Mutating a nanobody against ClpS

A histidine, able both to stack and to hydrogen-bond, sits on a strand of the bacterial Clp protease adapter ClpS, beside a loop rich in aspartate. This site was the target of a nanobody altered one mutation at a time. Every structure and binding outcome here was predicted, not measured.

Target sequence: MPKGKPRAKPEGDVEVVTEKGTRTEKPRLWRVILHNDDYTTMEFVIEVLTSVFNKTAAEATDLMWQVHRRGACVAGVYTHEVAETKIGRVEAMAREAEFPFLATMERDE

Starting nanobody: EVQLVESGGGLVQTGDSLRLSCAASGSDGEIKAEAWFRQAPGKQRELVARVFKEDRTFYADFAKVRFTISRDTAKQTVYLQMSSLRPEDTAVYYCAVAYKHRMYWGQGTQVTVSS

Predicted complex (target, then binder):
């Protein structure tokens, strides 16, 4: 009989990590960008950053001020599929709260 | 594929007005937002203005009084009306749209404001 399976690992969204010295064949990464508007509340932006992008309260507050001050922030860097999924979650949250909050993605170069 | 073509840039004097236009093509669905960005030499690209559905708008602080973003949905064209131009407004101005989760960019149009 095979040995018992490892204990369960914590589950959650996964940021892509690249092992040092790996081949250049790794998938290219995408930045998810959150965009400011005059209608979405600061509290909602913080909730998005903590719940979708797994930021701490301190990190989310700093990023929220970047959105307010600079018009946008980078919420995280992911593979294409993960970035699309996170944008979809943001869109669902914004739709439910009736905010025009916008998330997009672009190549991380 | 979405393509964006900016026009209307050029050399003007301090105090002049200028209207930039951006024609979009290749979208067969809803564009979520249209925007203008600018990039001056040696500086980071910065948002100037954005328009969302139902003509909700956002303006950077430097643009709130002097610039107006608008769109003509039938022509798939977005505009930036710039008034009271200053030398600090000298930059390449880029049109951008958010379509199917991605931001698409034009090639940019140069605006130069002389004293």
């Amino acid at each position: 009989m095979p040995k018992g399976k490892p204990r369960a690992k914590p589950e959650g969204d996964v940021e892509v990590v690249t092992e040092k010295g790996t081949r250049t064949e790794k998938p290219r990464l995408w930045r998810v960008i959150l965009h400011n508007d005059d209608y979405t509340t600061m509290e909602f932006v913080i909730e998005v950053l903590t719940s979708v992008f797994n930021k701490t309260a301190a990190e989310a507050t700093d990023l929220m001020w970047q959105v307010h001050r600079r018009g946008a922030c980078v919420a995280g860097v992911y593979t294409h599929e993960v970035a699309e999924t996170k944008i979809g979650r943001v869109e669902a949250m914004a739709r439910e709260a009736e905010f025009p909050f916008l998330a997009t993605m672009e190549r991380d170069e | 594929e979405v393509q964006l073509v900016e026009s209307g840039g050029g050399l003007v004097q301090t105090g002049d007005s200028l209207r930039l236009s951006c024609a979009a093509s290749g979208s067969d669905g809803e564009i979520k937002a249209e925007a203008w960005f600018r990039q001056a030499p040696g500086k980071q690209r910065e948002l100037v203005a954005r328009v969302f559905k139902e003509d909700r708008t956002f303006y950077a602080d430097f643009a709130k009084v002097r610039f107006t973003i608008s769109r003509d949905t039938a022509k798939q064209t977005v505009y930036l009306q710039m008034s009271s131009l200053r030398p600090e407004d000298t930059a390449v101005y880029y049109c951008a749209v958010a379509y199917k989760h991605r931001m698409y960019w034009g090639q940019g149009t140069q605006v130069t404001v002389s004293s």

Numbering runs sequentially along each chain, not by an antibody scheme. Each mutant was built on, and compared with, the current lead, initially the starting nanobody.

The first mutant changed R to T at position 56, in CDR2, and the modelled interaction got weaker. Arginine had rested against target Y39, which a short threonine may struggle to reach, though the mutant could not be placed reliably.

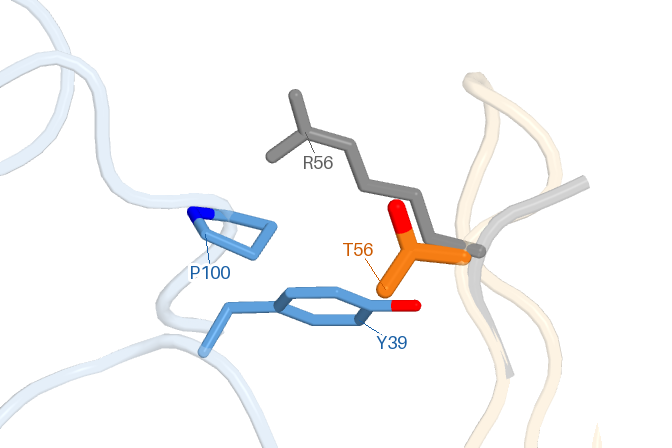
R to T at position 56 near target Y39 and P100, overlaid on the earlier pose, with the old side chain gray, the new orange and target residues blue. Throughout, dashed lines are the polar contacts of just the one model drawn; the text goes by what most predictions agree on, which may be fewer bonds.

Changing T to I at position 57, also in CDR2, left the modelled interaction about level. Threonine had only grazed target D38 and Y39, and isoleucine made no consistent contact. The pose moved, bringing binder R50 against target L102, but the mutation was not kept.

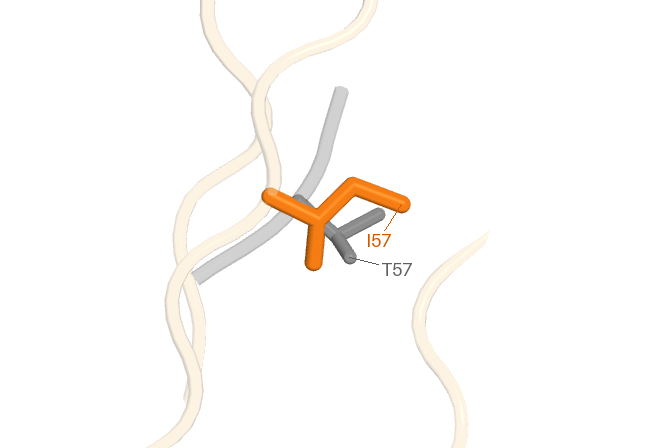
T to I at position 57, with the old binder overlaid on the new pose and no target residue near enough to draw.

M to L at position 103, in CDR3, was computed to be roughly neutral. Methionine had lain against target T104. Leucine is similarly hydrophobic, but its contacts were uncertain for lack of a dependable pose, and methionine stayed.

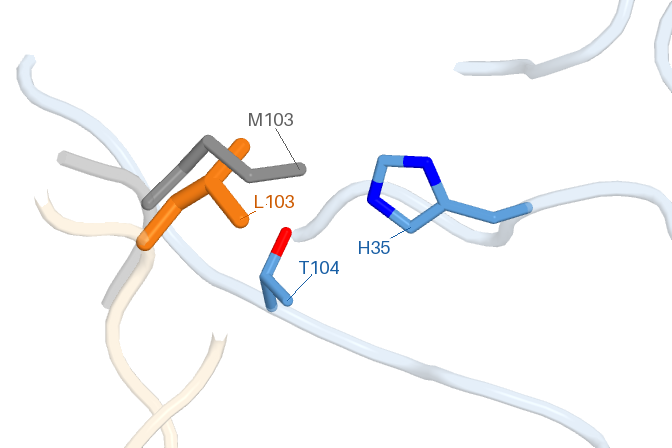
M to L at position 103, with target H35 and T104.

With R to I at position 102, in CDR3, the modelled interaction got stronger. Both side chains touched target W30, whose ring probably suited a compact hydrocarbon better than a flexible, charged one. As the pose adjusted, binder L47 met target G71, binder H101 met target E91, and binder M103 formed a backbone hydrogen bond with target M105. This mutant became the current lead.

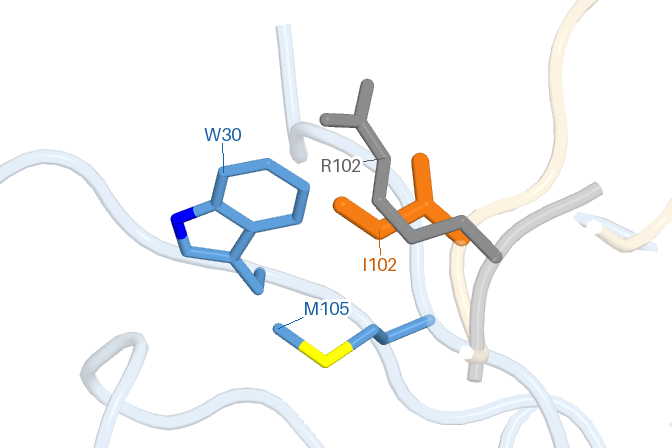
R to I at position 102, with target W30 and M105.

F to Y at position 52, in CDR2, was computed to be highly favorable and was carried forward. Phenylalanine had pressed on target D37 and L102, whereas tyrosine only brushed them and N36. The benefit may have come from the accompanying shift in pose: binder framework residues Q44 and E46 reached target R70, and binder L47 hydrogen-bonded to it, backbone to backbone.

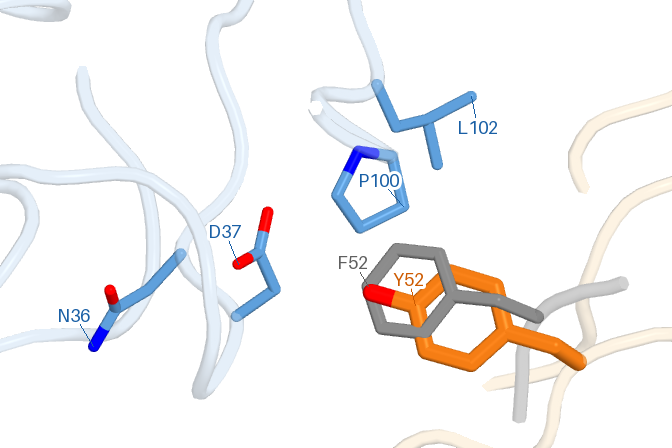
F to Y at position 52, with target N36, D37, P100 and L102.

A to V at position 98, in CDR3, made the modelled interaction weaker. Alanine had skimmed target T104; valine leaned on target L102, and the nanobody moved. Binder R50 gained contacts with target P100 and L102, but framework bonds to target R70 broke and binder E46 approached the like-charged target D38. The extra bulk apparently displaced a better arrangement.

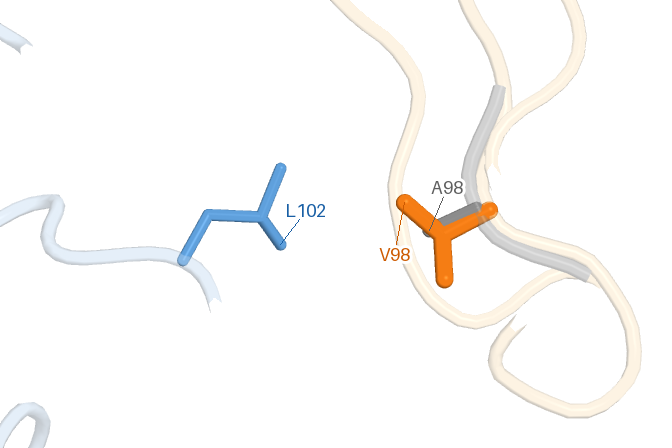
A to V at position 98 near target L102, with the old binder overlaid on the new pose.

After H to N at position 101, in CDR3, the modelled interaction was essentially unchanged. Asparagine preserved the contact with target I87 and the backbone bond to target M105, but lost histidine's packing and hydrogen bond with target E91. That link therefore seemed dispensable, although the current lead retained histidine.

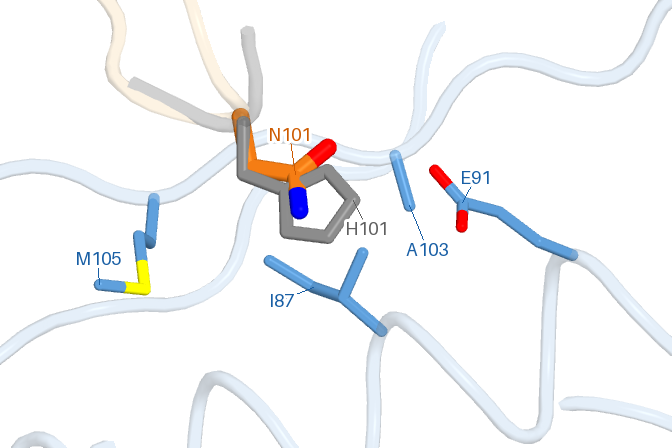
H to N at position 101, with target I87, E91, A103 and M105.

The mutation R to H at position 50, in CDR2, was computed to be very unfavorable. Arginine had lain against target H35, hydrogen-bonding to it and to the backbone of target N36 and G71. Histidine probably lacked the reach and donor groups to do the same, and no trustworthy pose emerged.

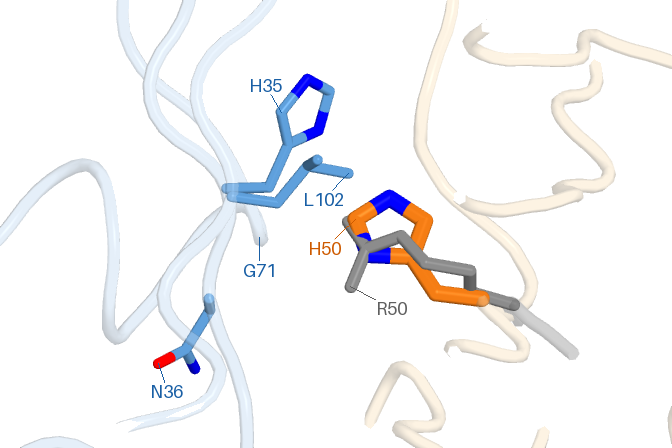
R to H at position 50, with target H35, N36, G71 and L102.

The modelled interaction got weaker with H to S at position 101. Like asparagine, serine held on to target I87 and M105 and gave up E91, but here binder E46 also left target R70. Serine may have been too small to fill the space adequately.

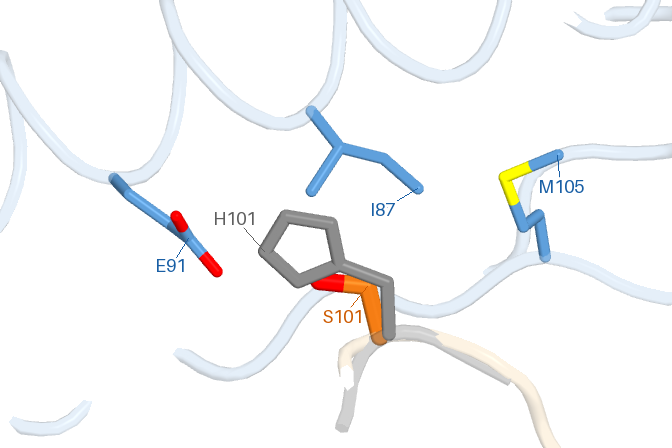
H to S at position 101, with target I87, E91 and M105.

A to P at position 33, in CDR1, was computed to be strongly unfavorable. Alanine had made only glancing contact with target L102. Proline restricts the backbone and removes its amide hydrogen, so it may have distorted the nanobody, though the pose was too uncertain to tell.

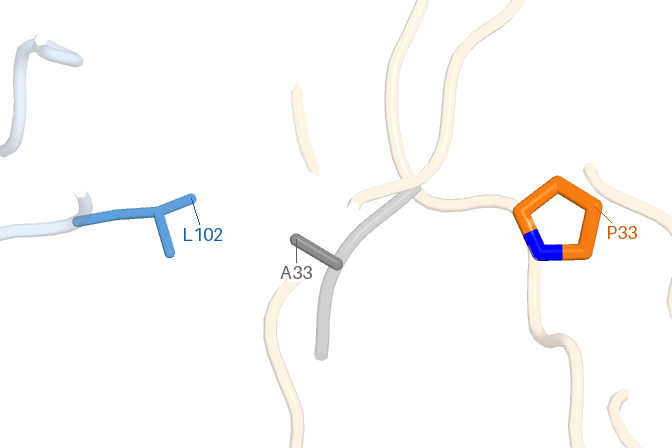
A to P at position 33 near target L102, overlaid on the earlier pose.

H to Y at position 101 left the modelled interaction much weaker. Tyrosine still touched target I87 and E91 and kept the backbone bond to M105. It lost the hydrogen bond to E91, but so had asparagine, harmlessly. The contacts did not explain the drop; the larger ring may have fitted poorly.

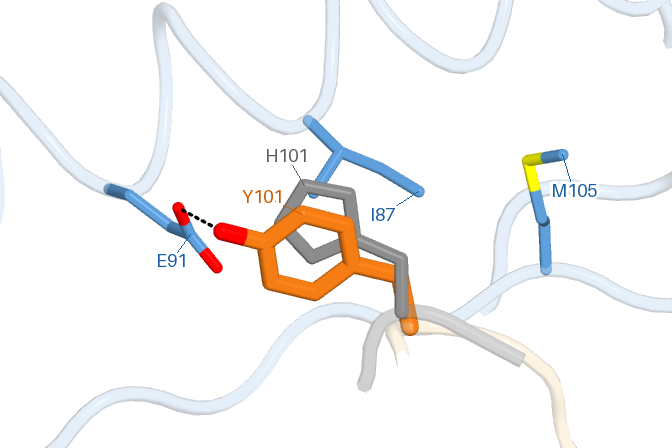
H to Y at position 101, with target I87, E91 and M105.

For Y to L at position 52, the computed effect was sharply unfavorable. Leucine grazed target P100 and L102, losing tyrosine's light touch on N36 and D37. Binder Q44 and E46 came away from target R70, and binder R56 from target P100. As phenylalanine had also trailed tyrosine, the ring and hydroxyl together seemed to support the pose.

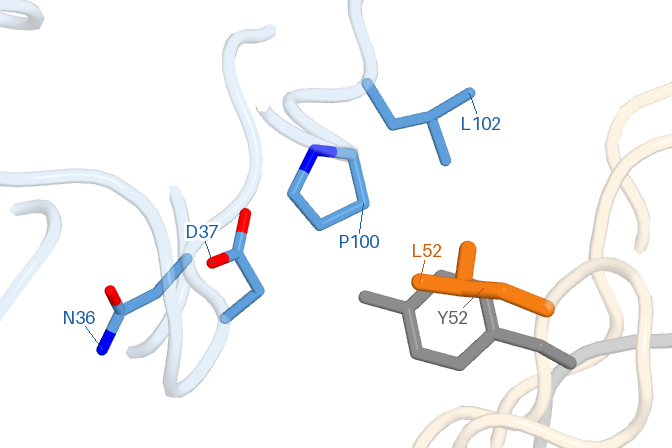
Y to L at position 52, with target N36, D37, P100 and L102.

Mutating I to P at position 102 made the modelled interaction far weaker. Proline abandoned target W30 and scarcely reached M105, and binder Q44 and E46 lost target R70. New contacts, binder K32 with target L102 and binder H101 with target E84, did not compensate. Covering the tryptophan, as arginine and isoleucine both had, appeared important.

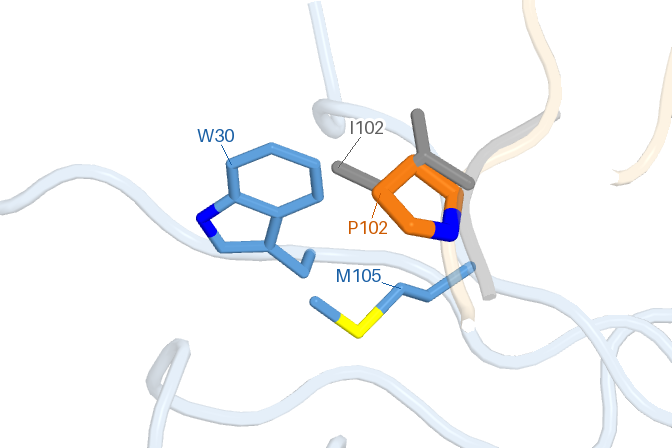
I to P at position 102, with target W30 and M105.

R to G at position 50 was computed to be heavily unfavorable. Glycine had no side chain to replace arginine's bonds to target H35, N36 and G71, and the complex could not be modelled with confidence. Together with the histidine mutant, this suggested that arginine was an anchor.

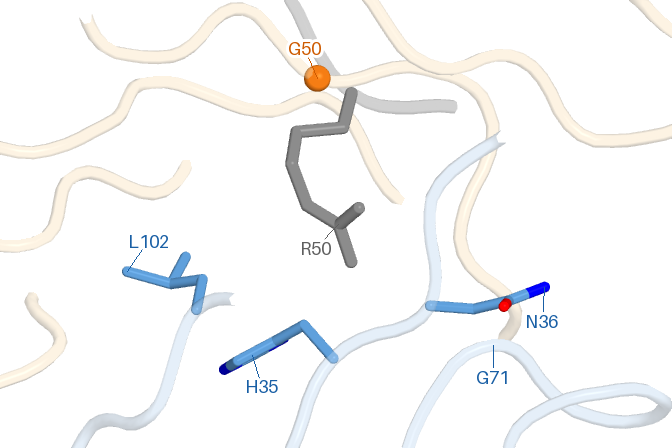
R to G at position 50, with target H35, N36, G71 and L102.

With R to V at position 56, the modelled interaction became weaker. Valine touched target Y39 and P100 just as arginine had, although binder E46 lost target R70. The local contacts offered little explanation, but valine and threonine are both short, branched and uncharged, so length or charge may have mattered.

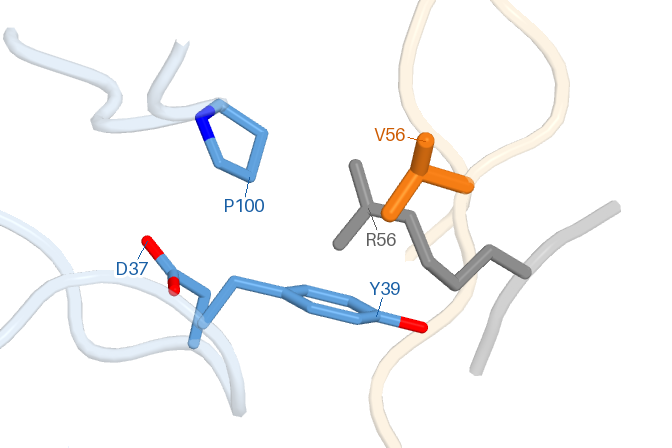
R to V at position 56, with target D37, Y39 and P100.

F to N at position 58, in CDR2, was computed to be favorable, and this mutant became the current lead. Phenylalanine had covered target N36, D37 and D38. Asparagine instead hydrogen-bonded to D38, while binder Y52 gained a hydrogen bond to the backbone of target N36. A small amide plausibly suited this polar, acidic loop better than a hydrophobic ring.

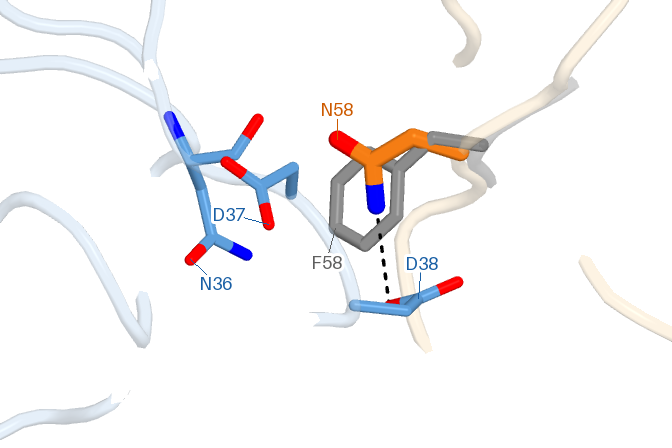
F to N at position 58, with target N36, D37 and D38.

M to R at position 103 made the modelled interaction much weaker. Arginine kept methionine's contact with target H35 and backbone bond to M105, adding packing on T104 and a salt bridge with E106. Binder N58 also met target D37. However, binder F37 lost target A72, binder Q44 lost its packing on target R70, and binder R50 lost its bond to target G71. Accommodating the long, charged side chain seemingly cost more than the salt bridge returned.

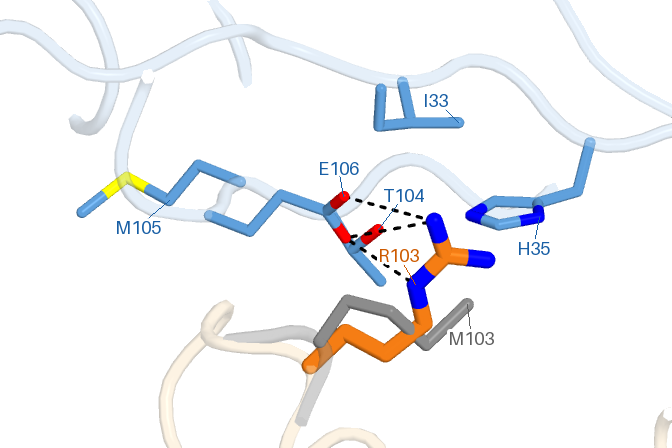
M to R at position 103, with target I33, H35, T104, M105 and E106.

The best design overall combined R to I at position 102, F to Y at position 52 and F to N at position 58. Its modelled interaction was far stronger than the starting nanobody's, and its interface was predicted with confidence.

Final nanobody: EVQLVESGGGLVQTGDSLRLSCAASGSDGEIKAEAWFRQAPGKQRELVARVYKEDRTNYADFAKVRFTISRDTAKQTVYLQMSSLRPEDTAVYYCAVAYKHIMYWGQGTQVTVSS

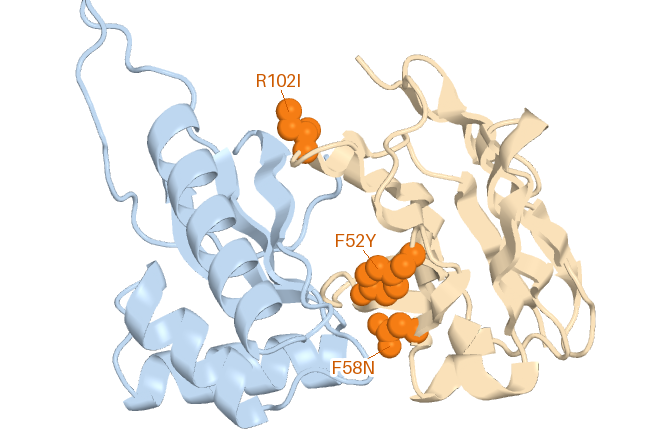
The final complex, with the target pale blue, the binder pale orange and the side chains that differ from the start as orange spheres.

For this target, the predictions favor arginine at binder position 50, reaching target H35 and the nearby backbone, and polar partners for the target's N36 to D38 loop: tyrosine at 52 and asparagine at 58. They favor a long arginine at 56 over target Y39 and P100. In CDR3, they favor a medium-sized polar residue at 101, a branched hydrophobic one at 102 against target W30, and an uncharged one such as methionine at 103, with backbone bonds to target M105. Framework contacts with target R70 also appear worth preserving, since many weaker mutants lost some of them.

The predictions argue against proline at binder positions 33 and 102, shorter side chains at 50 and 56, leucine at 52, added bulk at 98, serine or tyrosine at 101, and arginine at 103, where a new salt bridge came at the expense of the wider interface.